Scientist: The target is a LytTR family transcriptional regulator from Bacteroidota: MPEKTITGSSLILLPGNSGIAVLDIGSIIRIQAISNYSKLFFTNGKKLVVAKVLKRFEEDLAANDFIRPHRTHLVNKKFILRYIDGEGGKIELHNGELIDVSKRRKPEFLHHWSTNAC

The starting nanobody, numbered sequentially along its chain, is: QVQLVESGGGLVQAGGSLRLSCAASGFTSSPEVHGWYRQAPGKQRELVAAILSSGKTAYADFVKGRFTISRGNAKNTVYLQMNSLSVEDTAVYYCATFRYKSGGIYQPGYWGQGTQVTVSS

A model of the two together, with the target as the first chain:
């Protein structure tokens, strides 16, 4: 159902300053590891820091087209514009941000990139 | 069969109020999460409010206390009371139900057809 179907975005409930934050997963551009915390970046320019490690986000969002190009970055593939080659290379996002791809993770990233739509 | 039907949309002047209703039928048990989304022309769909089976509520930051999500006595109806409306609230409003998956994540179960809200200056 094309026009009447809202994208099947899932919600995630996270602890926030005012209690529980209810978030549309499709609005998350990327998540960055900061020590034992993660910083989420949203399409509306907002950011949220939560006490949940990046590995848990990677596991919980595995079915939602997130990819991990670097130990410290988890990225929503929906927002990837292109890959820029290099030793590990970089991902350019539609908002102009550049995200590093680690040398170690480059082969797996390119495999996922070559086998699905961006 | 499960069905969600929105009503209560329409044209309203800025500063005015509307109450949206979402009537749910066909469920064998109450959904864990109900939500309201909105989508303005040319913009991405965004969450407005959610209410959990526990009665806890959550709101998008842009709501700023102007909207209230609640359940009706029959628990098959969810409301969105919208006060102090501005032109920026003009959008199609969608009711949705969600089911728990894992890790705090809820997946969409069912969606309504939407109801138009138009706020004039």
């Amino acid at each position: 159902m094309p026009e009447k179907t809202i994208t099947g975005s899932s919600l995630i409930l996270l602890p926030g300053n005012s209690g529980i934050a209810v978030l549309d997963i499709g609005s998350i551009i990327r998540i960055q590891a900061i020590s034992n915390y993660s910083k989420l970046f949203f399409t509306n320019g907002k950011k949220l820091v939560v006490a949940k490690v990046l590995k848990r986000f990677e596991e919980d969002l595995a079915a939602n087209d997130f990819i991990r190009p670097h130990r410290t970055h988890l990225v929503n593939k929906k927002f990837i514009l292109r890959y820029i080659d290099g030793e590990g290379g970089k991902i350019e996002l539609h908002n102009g941000e550049l995200i590093d791809v680690s040398k170690r993770r480059k082969p797996e990233f390119l495999h996922h990139w070559s086998t699905n739509a961006c | 069969q499960v069905q969600l039907v929105e009503s209560g949309g329409g044209l309203v002047q800025a500063g005015g109020s509307l109450r949206l209703s979402c009537a749910a039928s066909g469920f064998t048990s109450s959904p864990e999460v109900h939500g309201w989304y909105r989508q303005a022309p040319g913009k991405q769909r965004e969450l407005v409010a959610a209410i959990l089976s526990s009665g806890k509520t959550a709101y998008a930051d842009f709501v700023k206390g102007r909207f209230t999500i609640s359940r009706g006595n029959a628990k098959n109806t969810v409301y969105l009371q919208m006060n102090s409306l501005s032109v920026e609230d003009t959008a199609v409003y969608y009711c949705a139900t969600f089911r728990y998956k894992s890790g705090g994540i809820y997946q969409p179960g069912y969606w309504g057809q939407g109801t138009q809200v138009t706020v004039s200056s």

Colleague: All structures and binding outcomes here are computed from modelled interfaces, not measured.

Scientist: Would I105L, in the binder's CDR3 loop, bind less well than the starting design?

Colleague: No, it is predicted to bind about as well. Leucine keeps the size and hydrophobicity of isoleucine, and neither version docks reliably. The start remains the current lead.

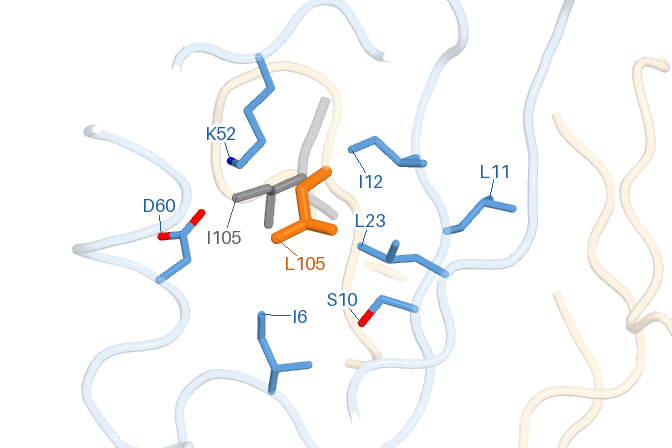
I105L with target residues including L11, I12 and D60, showing the old side chain in gray, the new in orange and the target's in blue. Each close-up shows one of several predicted models, with close polar atoms joined by dashes; the discussion ignores those that don't recur across predictions.

Scientist: Does Y106D, next along the loop, improve binding?

Colleague: No, it is a predicted regression, so tyrosine stays. Trading an aromatic ring for a small acid may cost hydrophobic surface, but there are no dependable contacts to confirm that.

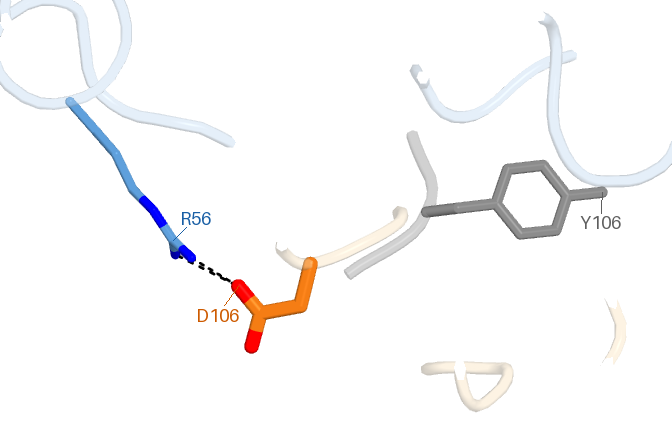
Y106D with target R56, the old binder overlaid on the new pose.

Scientist: Suppose CDR3 carries Q107T. Is this a poorer binder?

Colleague: No, it is expected to be about as good, and the change is not kept. Threonine grazes target S10, whereas glutamine has no trustworthy placement, but that brings no apparent benefit.

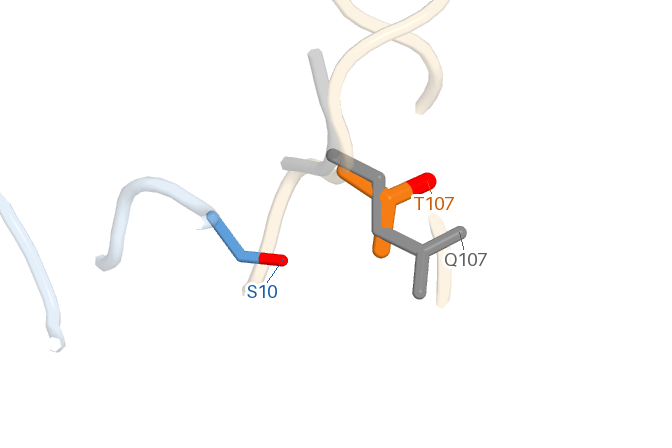
Q107T with target S10.

Scientist: How does K101T, also in CDR3, change affinity?

Colleague: It probably leaves predicted affinity unchanged, so lysine stays. A long, positive side chain becomes short and neutral, and the docking is uncertain with either.

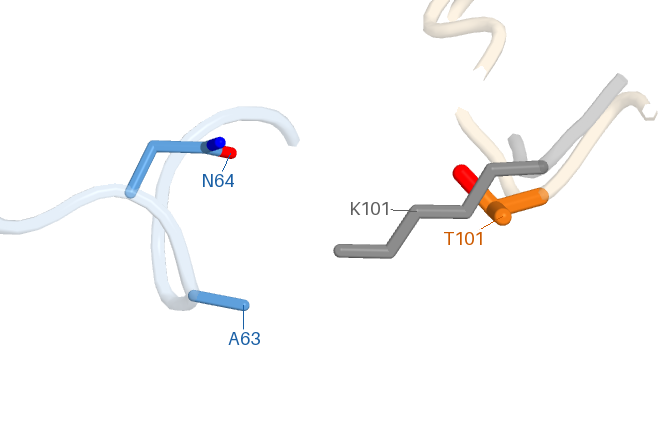
K101T with target A63 and N64.

Scientist: Would Y106P bind less well than the current lead?

Colleague: Yes, less well in the predictions, and it is dropped. Proline removes the aromatic ring and the backbone NH. Neither version has a reliable pose, but losing the ring is something this step shares with Y106D.

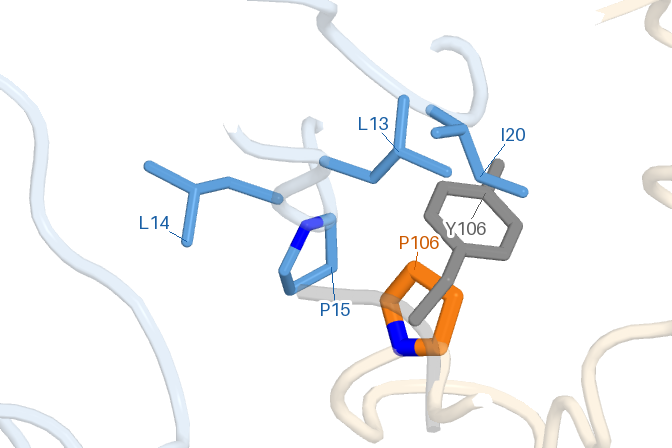
Y106P with target L13, L14, P15 and I20, the old binder overlaid on the new pose.

Scientist: Is F98T, near the start of CDR3, an improvement?

Colleague: No, computed binding worsens, so phenylalanine stays. Threonine offers much less hydrophobic surface, though that explanation is a guess while both placements are uncertain.

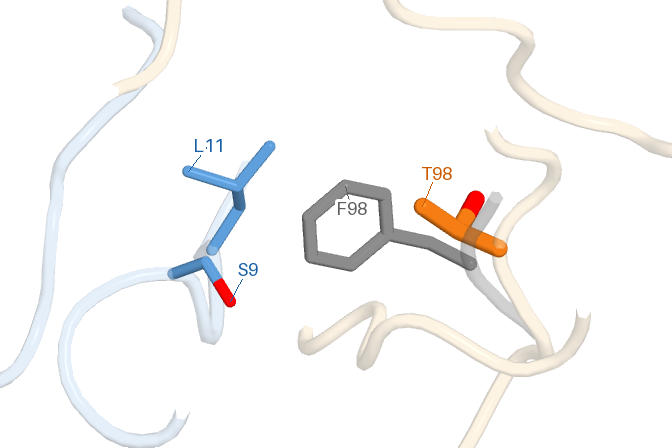
F98T with target S9 and L11.

Scientist: Suppose P108I is present, late in CDR3. Does the binder become poorer?

Colleague: Yes, it is predicted to, and the change is set aside. Proline restricts the backbone, so isoleucine might loosen the loop, but neither model is firm enough to reveal a cause.

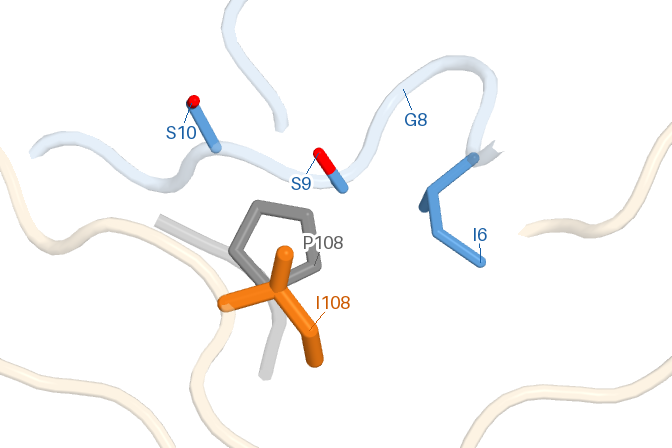
P108I with target I6, G8, S9 and S10.

Scientist: What does P108Q do to affinity?

Colleague: Probably nothing, by the predictions, so the start is still the current lead. Glutamine brushes target S18 and G19, while proline's location is unresolved. This suggests that losing proline's rigidity cannot alone explain the previous step.

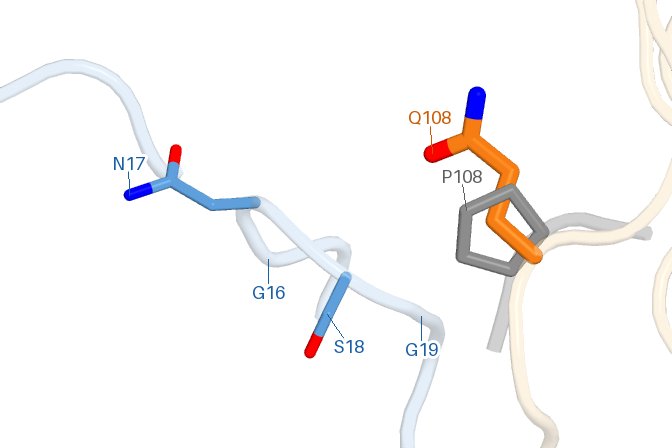
P108Q with target G16 through G19, the old binder overlaid on the new pose.

Scientist: Would K101R bind less well than the current lead?

Colleague: No, it is predicted to bind far better, and it becomes the current lead. With lysine the binder has no settled placement. Arginine hydrogen bonds to the backbone of target D60, in a helix, and to target N64 in the adjoining loop. Both side chains are positive, so the gain probably comes from arginine's longer reach and its guanidinium group, which can donate hydrogen bonds in several directions.

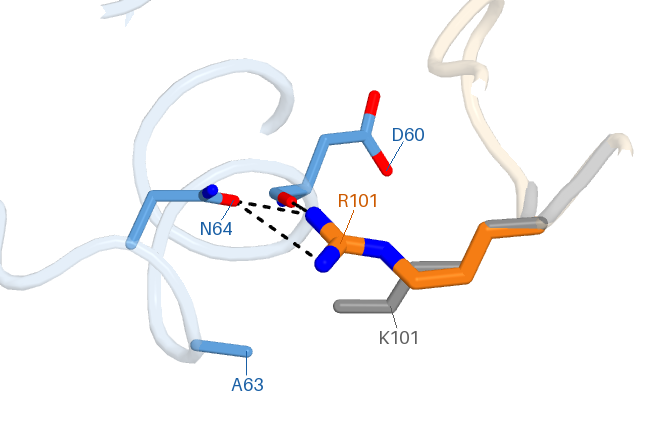
K101R with target D60, A63 and N64.

Scientist: Does L52G, in CDR2, improve on that?

Colleague: No, it is a large predicted regression and is discarded. Leucine rests against L13 and V22 on the target's strands. Glycine has no side chain to cover that hydrophobic patch, which may be why the docking becomes unreliable.

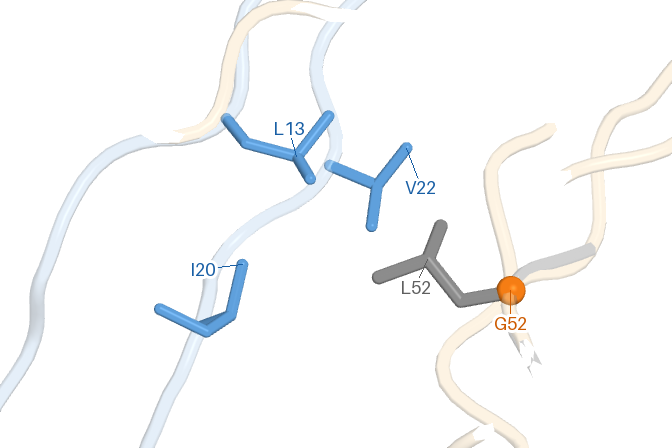
L52G with target L13, I20 and V22, the variant overlaid on the earlier pose.

Scientist: Suppose CDR3 has G104V. Is the binder poorer?

Colleague: Yes, far poorer as modelled, so glycine stays. Its backbone hydrogen bonds to the backbone of target L13, and with valine no convincing pose remains. A branched side chain may crowd this close approach or disfavor the backbone shape it needs.

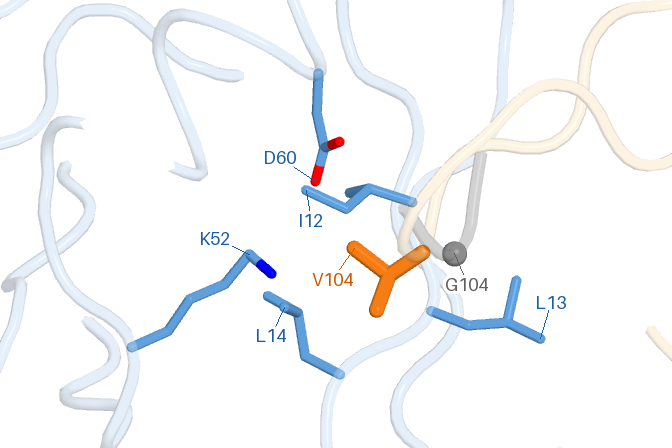
G104V with target I12, L13, L14, K52 and D60.

Scientist: How does F98Y change affinity?

Colleague: It probably lowers it, according to the predictions, and is not kept. Either ring lies against target L11. Elsewhere, binder L47 gains contact with target L11, binder D61 forms a salt bridge with target K46, and binder K56 trades its hydrogen bond to the target's S18 backbone for contact with target I20. These mixed shifts don't clearly explain the loss, though the added hydroxyl may suit a hydrophobic spot poorly.

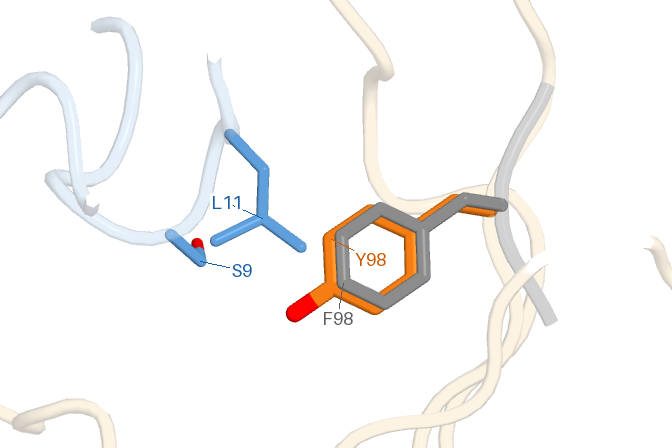
F98Y with target S9 and L11.

Scientist: Would G103R, in CDR3, bind less well than the current lead?

Colleague: Yes, it is expected to bind far less well, so it is dropped. Glycine's backbone hydrogen bonds to target K52. Arginine instead lies against target D60 and forms salt bridges with target E59 and D60, but it comes close to the target's positive R56. Binder K56 also loses its bond to target S18. Repulsion and lost hydrogen bonds may outweigh the new salt bridges.

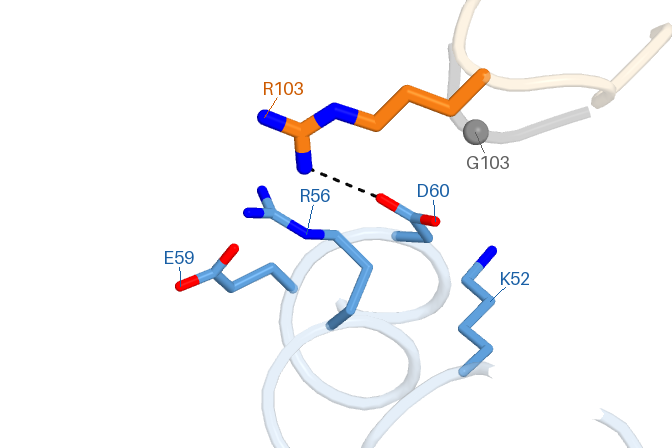
G103R with target K52, R56, E59 and D60.

Scientist: Is the uncharged G103I an improvement?

Colleague: No, it is a large computed regression, and glycine stays. The pose that allows the bond to target K52 gives way to uncertain docking. Since charged and hydrophobic replacements both fare badly, this position probably needs glycine's small size or backbone freedom.

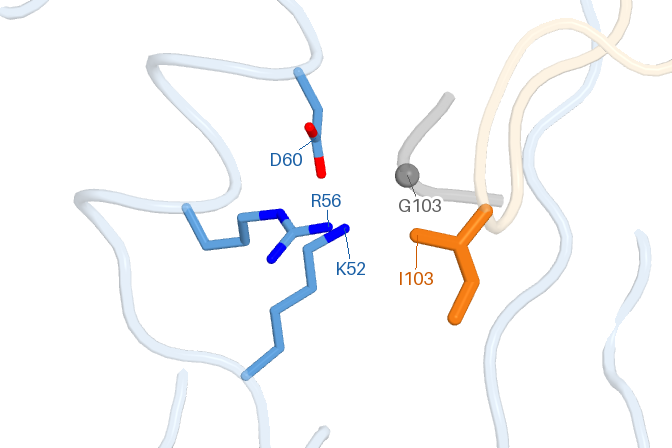
G103I with target K52, R56 and D60, the variant overlaid on the earlier pose.

Scientist: Suppose CDR2 carries L52V. Does that make a poorer binder?

Colleague: No, a better one by prediction, and it joins K101R in the current lead. Leucine touches target L13 and V22, while valine keeps only V22, so the contacts don't explain the gain. Perhaps the compact, branched side chain fits more easily while retaining hydrophobic cover that glycine lacks.

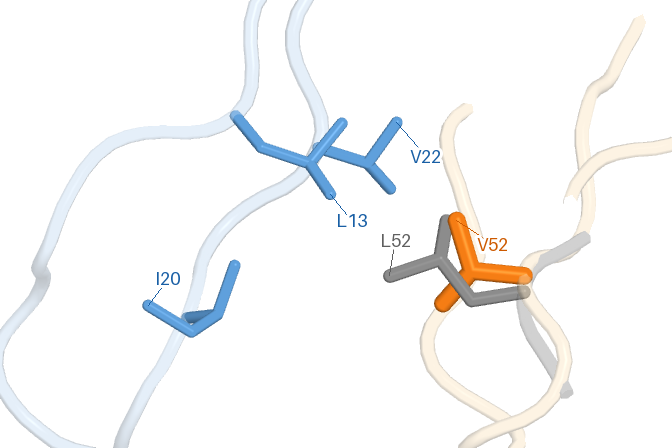
L52V with target L13, I20 and V22.

Scientist: How does F98W affect affinity?

Colleague: Predicted affinity probably falls a long way, so phenylalanine stays. The binder adopts a different pose, with tryptophan against target I20 where phenylalanine meets target L11. The larger ring may not fit the original arrangement. Together with threonine and tyrosine, this suggests a need for a nonpolar side chain of about phenylalanine's size.

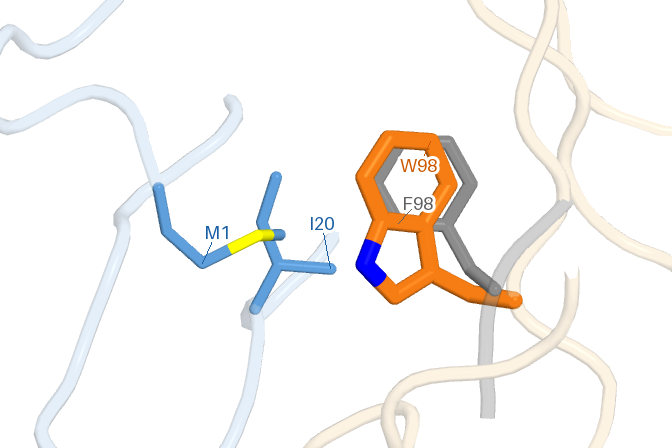
F98W with target M1 and I20, the old binder overlaid on the new pose.

Scientist: Would R101G bind less well than the current lead?

Colleague: Yes, far less well in the models, and it is rejected. Glycine removes the side chain that bonds to target D60 and N64, and the binder no longer docks convincingly. That fits arginine acting as an anchor for CDR3.

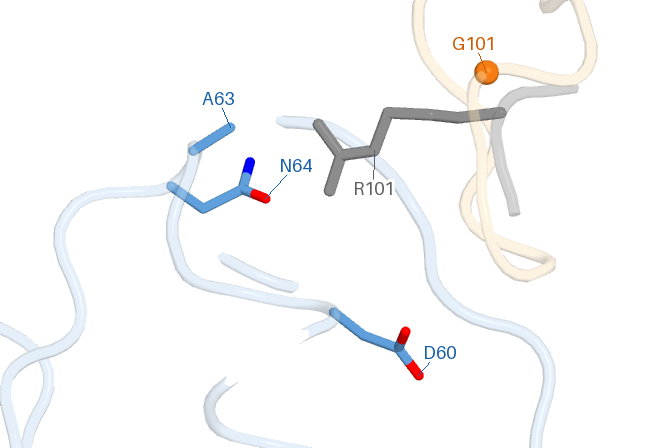
R101G with target D60, A63 and N64, the variant overlaid on the earlier pose.

Scientist: Does R101N improve binding?

Colleague: No, it is a predicted regression, so arginine stays. Asparagine can form hydrogen bonds, but it makes no consistent target contact in place of those to D60 and N64. It is probably too short to span the gap.

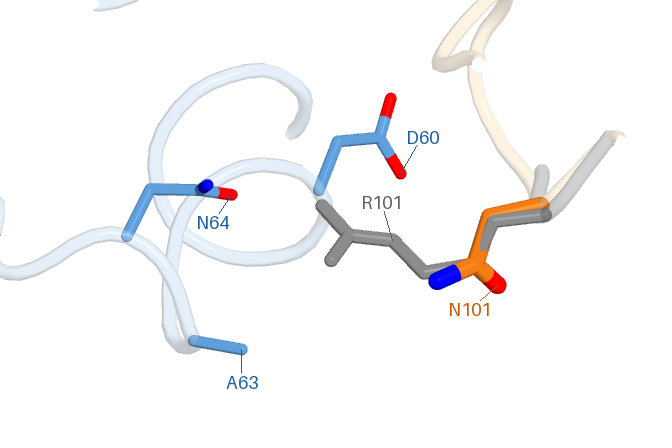
R101N with target D60, A63 and N64.

Scientist: Which design ranks best overall?

Colleague: The one carrying K101R and L52V. It is predicted to bind far better than the start, with moderate confidence in its interface. Its sequence is: QVQLVESGGGLVQAGGSLRLSCAASGFTSSPEVHGWYRQAPGKQRELVAAIVSSGKTAYADFVKGRFTISRGNAKNTVYLQMNSLSVEDTAVYYCATFRYRSGGIYQPGYWGQGTQVTVSS

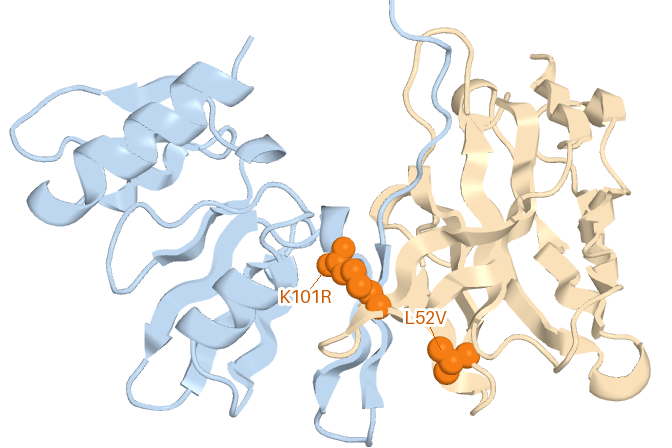
The whole final complex, with the target in pale blue, the binder in pale orange and the side chains from L52V and K101R as orange spheres.

Scientist: What does this target want from a binder?

Colleague: The predictions favor a CDR3 that runs along a target strand, with binder G104 and Y106 bonding backbone to backbone with target L13 and L11, respectively. Hydrophobic side chains surround that pairing: binder F98 meets target L11, binder Y106 meets target L13, and binder I105 meets target I12, I25 and D60. At binder position 101 they favor arginine, which reaches the target's D60 backbone and N64, and at 52 a compact hydrophobic valine against target V22.

Other modelled contacts come from positions that no step changes. The binder's framework residues Y37, R45 and W111 meet the target loop from I6 to S9, binder L47 and A58 add packing against the strands, and binder K56 and D61 hydrogen bond to target S18 and N44, respectively.

The predictions argue against bulky replacements for the binder's glycines at 103 and 104, stripping the side chain from 52, or shortening R101. They also disfavor shrinking, enlarging or adding a hydroxyl to F98 and, on the evidence of the starting design, removing the aromatic ring at 106 or putting isoleucine at 108. Added contacts, even salt bridges, appear to matter less here than side chains that fit and preserve the backbone pairing.